# Shaping a minibinder against a PEP-CTERM protein

A leucine stands out among the small, mostly polar residues on one β-sheet face of the target, a PEP-CTERM protein-sorting domain-containing protein from Oxalobacteraceae.

Target sequence: MNKILKSLFLAIMLAGSSLGAQAAPVDISHAPVDLTQDLLDYSGSNLFGSFTLAPGQLAGAEHNFFSDKFLFTLTGSNDFSGLATSLKPSLNSGLTLTGFSLKNAGGIVLQGALDLVNFTASDQAWVLSSSAAPLSAGDYFLEVNGYVASAAGGSYSGNVSVNPVPEPETYAMLLAGLGLVGFMARRRKQQA

Starting minibinder, 90 residues: DDDFDYDKIFEAFRKQFIYFLDFFKRENPRPRPKRHFELQYPLPNEDGNSIDLEFKYEQVGKDVTVTEKRIVHIGDDVKETTKTVTYKLQ

This is the structural model for those sequences.
Amino acid sequence: MNKILKSLFLAIMLAGSSLGAQAAPVDISHAPVDLTQDLLDYSGSNLFGSFTLAPGQLAGAEHNFFSDKFLFTLTGSNDFSGLATSLKPSLNSGLTLTGFSLKNAGGIVLQGALDLVNFTASDQAWVLSSSAAPLSAGDYFLEVNGYVASAAGGSYSGNVSVNPVPEPETYAMLLAGLGLVGFMARRRKQQA
Amino acid sequence: DDDFDYDKIFEAFRKQFIYFLDFFKRENPRPRPKRHFELQYPLPNEDGNSIDLEFKYEQVGKDVTVTEKRIVHIGDDVKETTKTVTYKLQ
Repeated sequence: MNKILKSLFLAIMLAGSSLGAQAAPVDISHAPVDLTQDLLDYSGSNLFGSFTLAPGQLAGAEHNFFSDKFLFTLTGSNDFSGLATSLKPSLNSGLTLTGFSLKNAGGIVLQGALDLVNFTASDQAWVLSSSAAPLSAGDYFLEVNGYVASAAGGSYSGNVSVNPVPEPETYAMLLAGLGLVGFMARRRKQQA
Repeated sequence: DDDFDYDKIFEAFRKQFIYFLDFFKRENPRPRPKRHFELQYPLPNEDGNSIDLEFKYEQVGKDVTVTEKRIVHIGDDVKETTKTVTYKLQ
């Protein structure tokens, strides 16, 4: 904060008389990123966000927030797992991550949770898993939520992994005898 | 006021990377023809100093490459270390 560009410092001074009417936290989110090609090529992708506060923008949840989105499309059923992390050396340093979720147009599909068994709170390790039920084909987005807790800014990093789920062979063979429903499902099982 | 210990931060990040590799193996145990997994952790500070940490796992077939990269900027001084290890999956 104290090492500020001179022009930005002057802008803060000019707005000084109106500072008492500060609005709600400023949205500092990045533009959405499409992961679909990475998932097709690598069965996974990395998540990344780096933040530097604008001049006059304060650290803390009452002053800024972000909701970064990572889009992708699945063409079939997939197991899904994801993580997001931002190492936070002290309470007032780096980022604070407040959520990590998978969504579609209908809302939340998977709600992430902090892993406090394998990590400490300062690791801020958020995990997502679909191990109970695979994701169906469709359009999705991941959302990484948080705020910048330090004047120096901060960053988060993460990864997602997808894994096509084999279709039940028995049901596909029964439906193939009927001619319509199963031929697309069978092609996916031949890819392993 | 400066709690930065770059070596301790790097080791904490390495532990996160190893755990998350193990997490993805447990959650996705079936073999894959390709896999890419990366963690990045740029840490700028007020004085223009920074440390950039990167861990990358790349798999093609049974061939794996792991890269650890560390770039430390102190003033005009830059120190970069890159280590690469290759191995085969069983």

The binder lays its first helix across that leucine, target Leu83, and pairs its first strand with the target's backbone at Ser155, Ser157 and Asn159. Each variant is made from the best design so far, the incumbent, and compared with it. All structures and effects here are model predictions, untested by experiment.

## The helix face and the paired strand

What does F20E/E38Q do, given that binder Phe20 rests on target Leu83, Thr85, Phe119 and Ala125, and binder Glu38 hydrogen-bonds through its backbone to target Asn159? Computed binding holds about level, and the starting design stays. Glu20 still touches target Leu83 and bonds to Asn159, while Gln38 keeps its backbone bond and adds one to target Asn46. The polar gains may offset the lost aromatic packing.

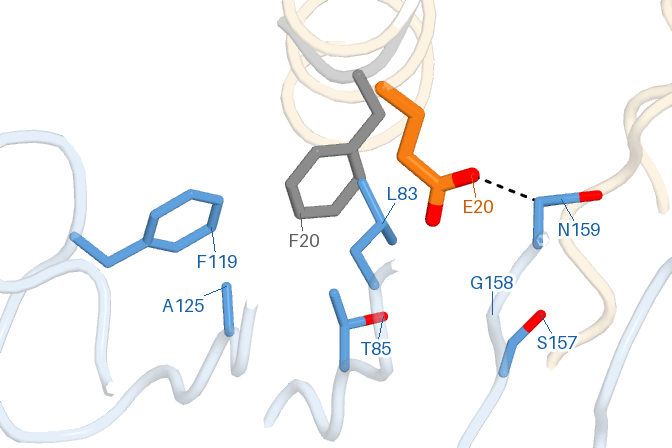
F20E, with the old side chain gray, the new one orange, and target residues including Leu83, Phe119 and Asn159 blue. In every panel, a dashed line is a polar contact in that particular model; only those that persist from model to model count as bonds in the text.

Binder His36 leans on target Tyr42, so what follows from H36R? The modelled interface improves, and this variant becomes the incumbent. Arg36 keeps the tyrosine contact and forms a salt bridge with target Asp38, probably because its longer, reliably positive side chain can reach the acid.

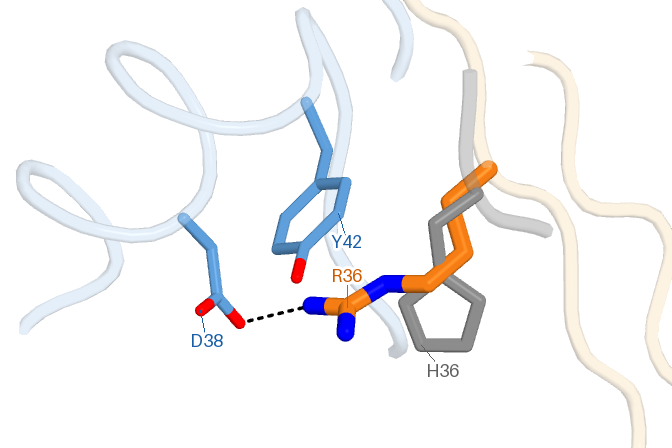
H36R beside target Asp38 and Tyr42.

How does L39E fare, where binder Leu39 lies against target Ser157? Predicted affinity decreases sharply, and the model finds no reliable placement for the binder. A charge partly buried beside the paired strands would plausibly be costly.

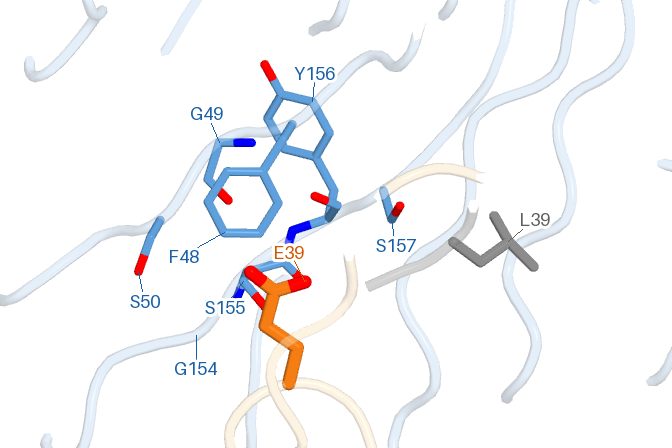
L39E overlaid on the incumbent's pose, near target Phe48, Ser155 and Ser157.

What happens with R35D/F37N/L39Y, when binder Arg35 grazes target Tyr42, binder Phe37 covers target Leu83 and Asn159, and binder Leu39 meets target Ser157? The modelled interface deteriorates greatly. The binder shifts: Asp35 still grazes the tyrosine, Asn37 has no lasting contact, and Tyr39 lies against target Asn46. Lost hydrophobic packing is a likely cause, though the mutations cannot be separated.

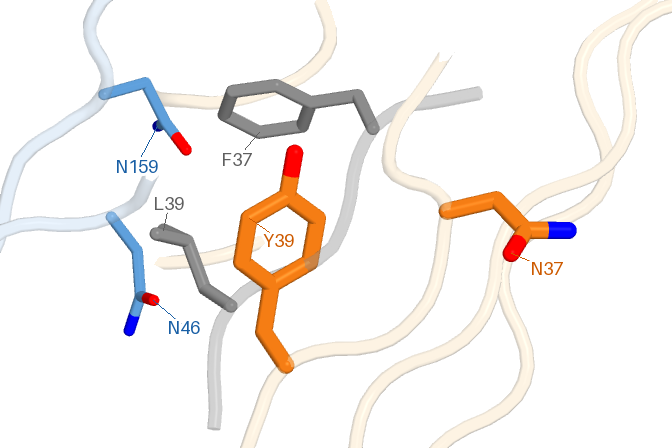
L39Y and F37N near target Asn46 and Asn159, with the old binder overlaid on the new pose.

What about F37T alone, at the binder ring that covers target Leu83 and Asn159? Computed binding goes down steeply, with no trustworthy pose. Threonine suits a strand but is probably too short to replace the ring's packing.

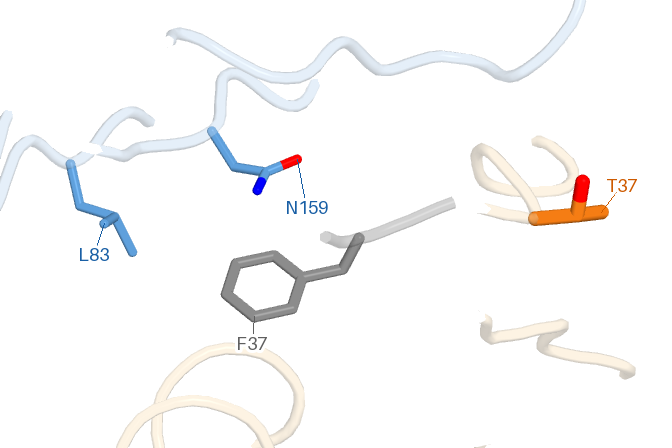
F37T overlaid on the incumbent's pose, near target Leu83 and Asn159.

Binder Tyr41 hydrogen-bonds to target Thr85 and nestles against it and Ser157; what does Y41R bring? It is predicted to impair binding severely, leaving the placement uncertain. Arginine can donate hydrogen bonds too, but a flexible, charged chain presumably fills this spot less well than a flat ring.

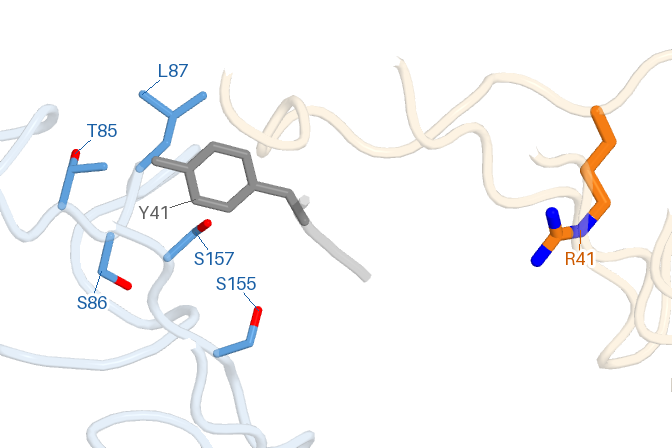
Y41R overlaid on the incumbent's pose, near target Thr85, Leu87 and Ser157.

Where does Q16Y/R36Y/F37G lead, given binder Gln16's hydrogen bond to target Thr85, Arg36's contacts with target Asp38 and Tyr42, and Phe37's with target Leu83 and Asn159? Predicted affinity decreases greatly, and no dependable complex emerges. Removing the Phe37 ring may be enough, judging by F37T, but the salt bridge is given up too.

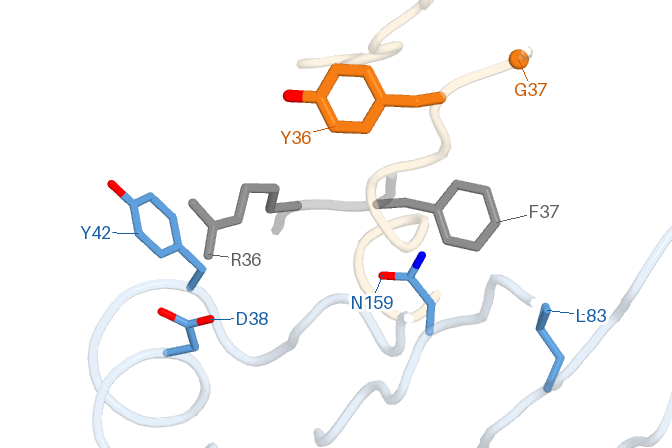
R36Y and F37G overlaid on the incumbent's pose, near target Asp38, Tyr42, Leu83 and Asn159.

What comes of R35A, which trims a binder arginine that only brushes target Tyr42? Computed binding is essentially unchanged, so the incumbent keeps Arg35. Alanine brushes the same tyrosine, and although a few contacts lapse elsewhere, the long side chain appears to contribute little.

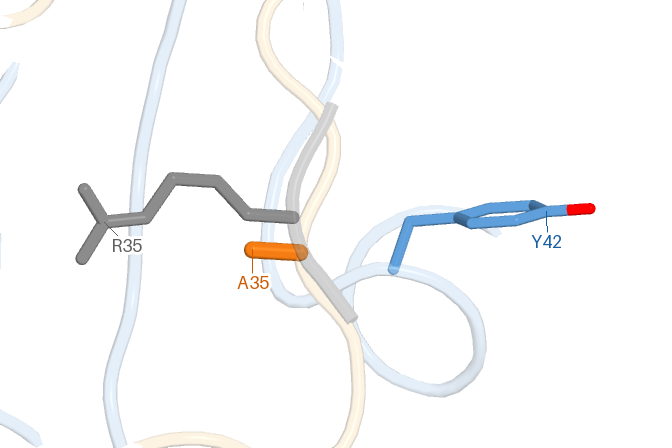
R35A beside target Tyr42.

How does F20M/F37S behave, replacing the binder rings that share target Leu83, with Phe20 also reaching target Thr85, Phe119 and Ala125, and Phe37 target Asn159? It is expected to reduce affinity strongly, and the binder cannot be placed with confidence. This fits a need for bulk at position 37, while methionine's own effect remains unknown.

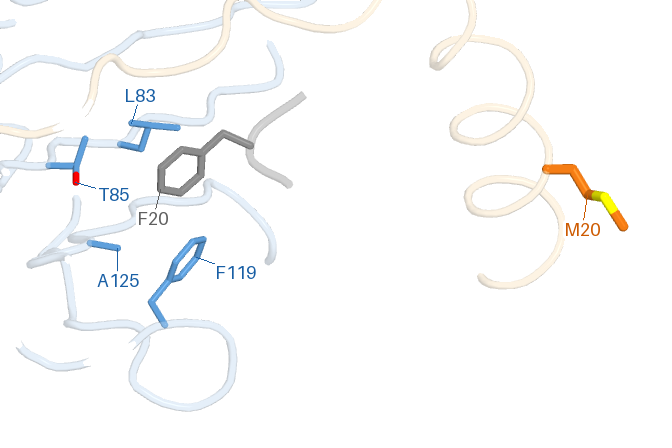
F20M overlaid on the incumbent's pose, near target Leu83, Thr85, Phe119 and Ala125.

## The sheet and the loop after the helix

On the binder's second strand, Glu58 only skims target Tyr42, so what does E58L do? The modelled interface deteriorates. The binder adopts a different pose, in which Leu58 has no consistent partner. The local contacts do not explain this result.

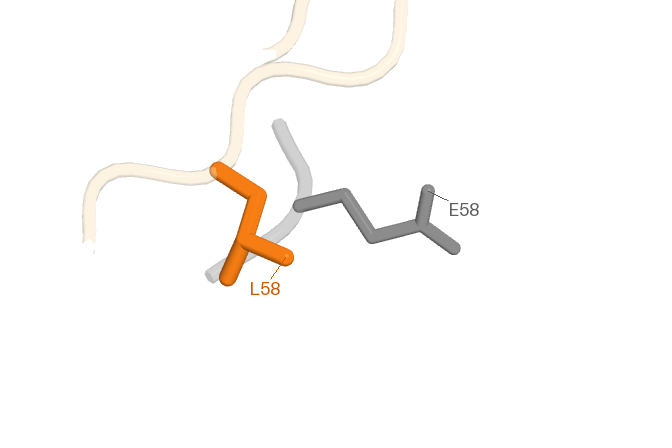
E58L, with the old binder overlaid on the new pose.

Binder Arg30 forms a salt bridge with target Asp79 and lies along Asn163, Val165 and Pro166. What follows from R30L/R36N/N45W, which also replaces binder Arg36, on target Asp38 and Tyr42, and binder Asn45, scarcely touching target Ala152? Computed binding goes down sharply, without a credible pose. Giving up the arginines' charge pairing is a plausible reason, though the bulky tryptophan may contribute.

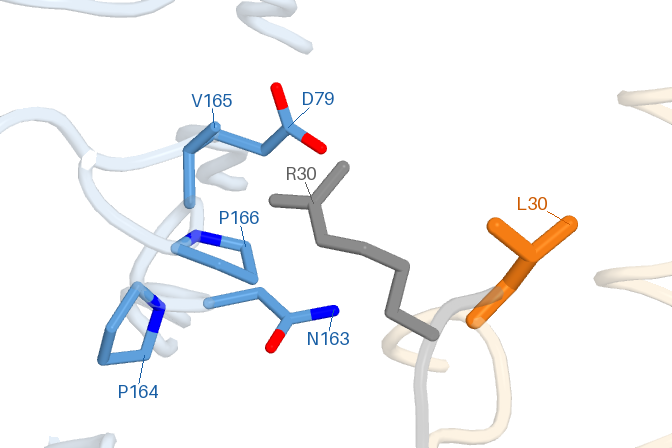
R30L overlaid on the incumbent's pose, near target Asp79, Asn163, Val165 and Pro166.

Back where binder Leu39 meets target Ser157, what is the effect of L39P? Predicted affinity decreases steeply, and the binder's position is unresolved. Proline lacks an amide hydrogen and restricts the backbone, so it probably distorts the pairing strand as well as removing leucine's packing.

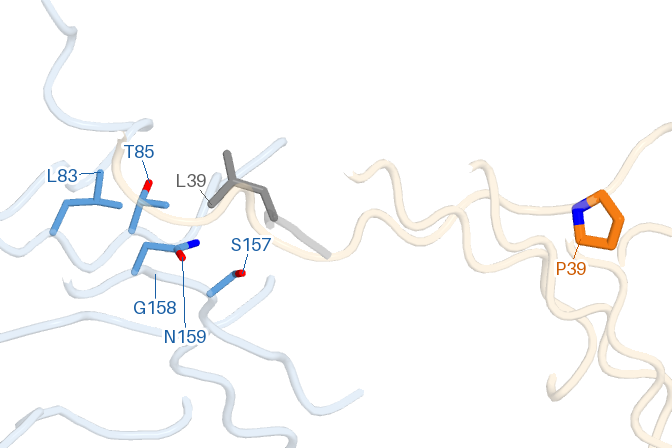
L39P overlaid on the incumbent's pose, near target Ser157, Gly158 and Asn159.

Binder Phe24 spreads over target Ser81, Gly82, Leu83, Asn159 and Ser161. How does F24I/R30M/Y41R fare, which also changes Arg30 at target Asp79 and Tyr41 at target Thr85? The modelled interface deteriorates severely, yielding no reliable contacts. Y41R does comparable damage alone, so little can be concluded about the other mutations.

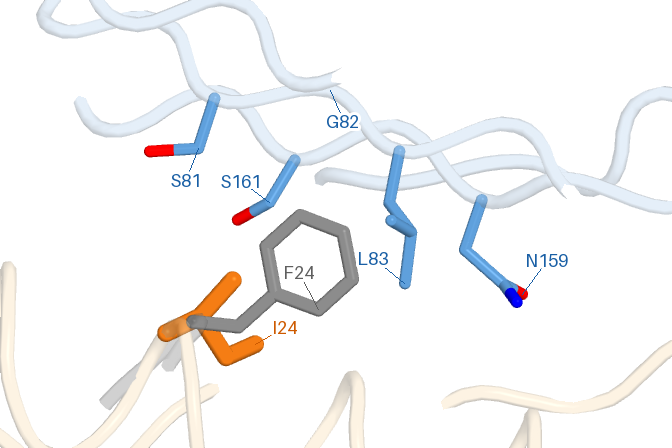
F24I beside target Ser81, Gly82, Leu83, Asn159 and Ser161.

What if R36I/F37T puts β-branched residues where binder Arg36 meets target Asp38 and Tyr42, and binder Phe37 meets target Leu83 and Asn159? The pair is predicted to impair binding greatly, with no settled placement. As with F37T alone, a preference for strands apparently cannot stand in for side-chain contacts.

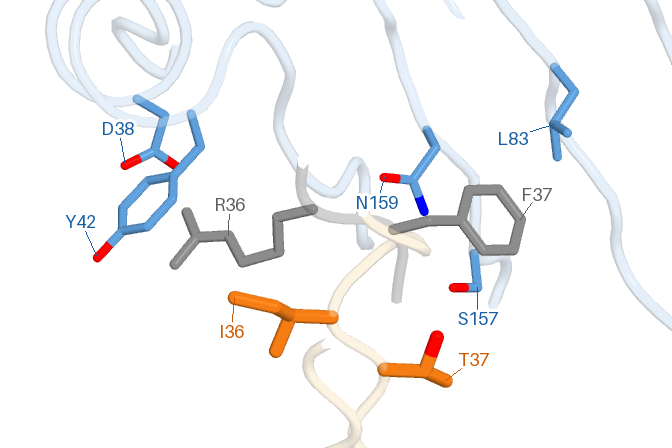
R36I and F37T overlaid on the incumbent's pose, near target Asp38, Tyr42, Leu83 and Asn159.

## The N-terminal loop, helix and strand

Binder Phe4 has no persistent target contact, while binder Pro42 sits on target Phe48 and Ser155 and makes a backbone hydrogen bond to that serine; what does F4L/P42H do? Computed binding goes up greatly, and both mutations join H36R in the incumbent. Leu4 rests on target Pro89, and His42 keeps the backbone bond without proline's packing. Binder Asp2 now reaches target Ser90, and binder Lys15 target Asn118 and Phe119, though binder Gln16 and Arg32 lose contacts. An engaged N-terminal loop, a less constrained strand or both could explain the gain.

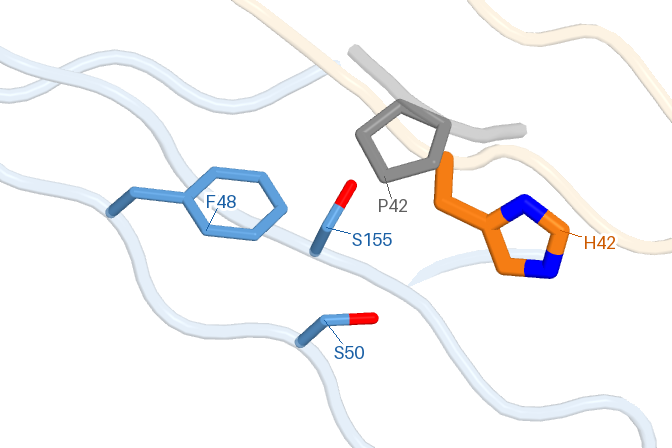
P42H beside target Phe48, Ser50 and Ser155.

With binder Phe20 now against target Leu83 and Asn159, what does F20Q change? Predicted affinity stays about the same, and the incumbent stands. Gln20 touches the leucine and hydrogen-bonds to the asparagine, as glutamate does, again suggesting an even trade of packing for a polar bond.

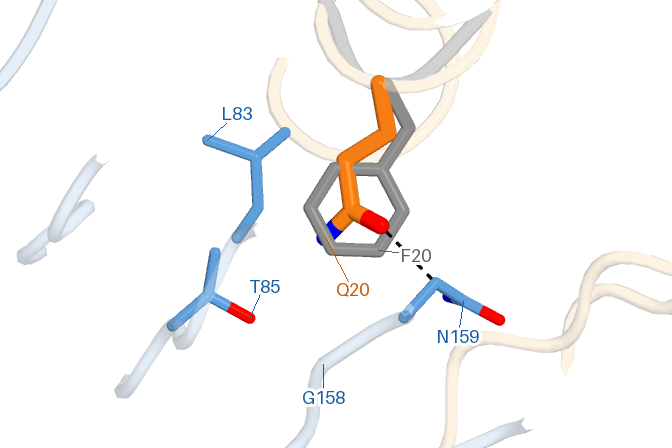
F20Q beside target Leu83, Thr85, Gly158 and Asn159.

And what of L4F/F20Q/E38I, where binder Leu4 touches target Pro89, binder Phe20 target Leu83 and Asn159, and binder Glu38 target Asn46 and, through its backbone, Asn159? The combination is expected to enhance affinity and becomes the incumbent. Phe4 now spans target Pro89, Ser90 and Ser93, and binder Asp3 hydrogen-bonds to target Ser90 and Asn92. Gln20 again touches the leucine and bonds to the asparagine, while Ile38 preserves glutamate's contacts. Since F20Q alone is neutral, the gain may come from fuller loop packing or isoleucine's strand preference, but neither is isolated.

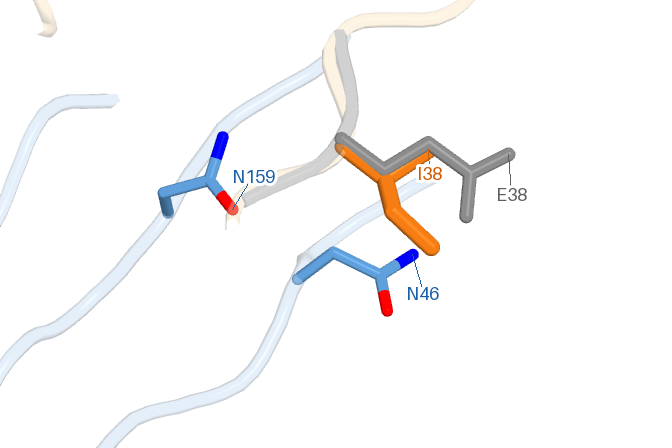
E38I beside target Asn46 and Asn159.

## The whole interface

That variant is the best overall, differing from the start by F20Q/H36R/E38I/P42H. Its interface is confidently modelled, and its predicted affinity is far higher than the starting design's.

Final sequence: DDDFDYDKIFEAFRKQFIYQLDFFKRENPRPRPKRRFILQYHLPNEDGNSIDLEFKYEQVGKDVTVTEKRIVHIGDDVKETTKTVTYKLQ

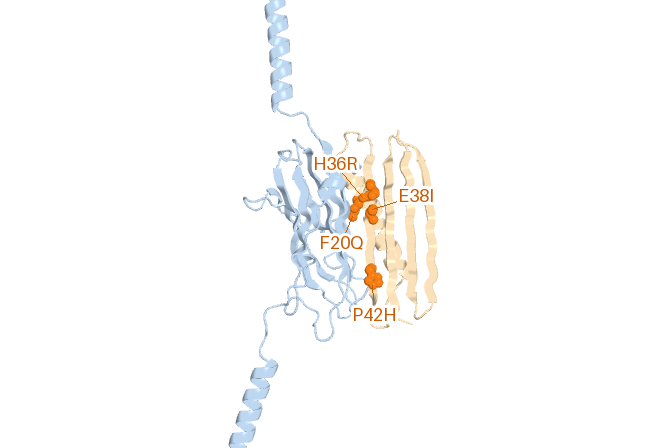
The final complex, with the target pale blue, the binder pale orange, and side chains that differ from the start as orange spheres.

The predictions favor a binder strand paired along target Ser155 to Asn159, carrying an aromatic ring at position 37, leucine at 39 and tyrosine at 41. They also favor arginine at binder position 36, within reach of target Asp38. Binder Phe24 on the target's sheet and Arg30 at target Asp79 look worth keeping, although neither is varied alone.

The best models also rest a hydrophobic residue at binder position 4 on target Pro89 and carry histidine at 42, with isoleucine at 38 in the final design; their separate contributions are unresolved. Binder position 20 accepts either phenylalanine or a glutamine that bonds to target Asn159, and position 35 tolerates alanine. The predictions disfavor small residues at binder position 37, glutamate or proline at 39, arginine at 41 and, for unclear reasons, leucine at 58.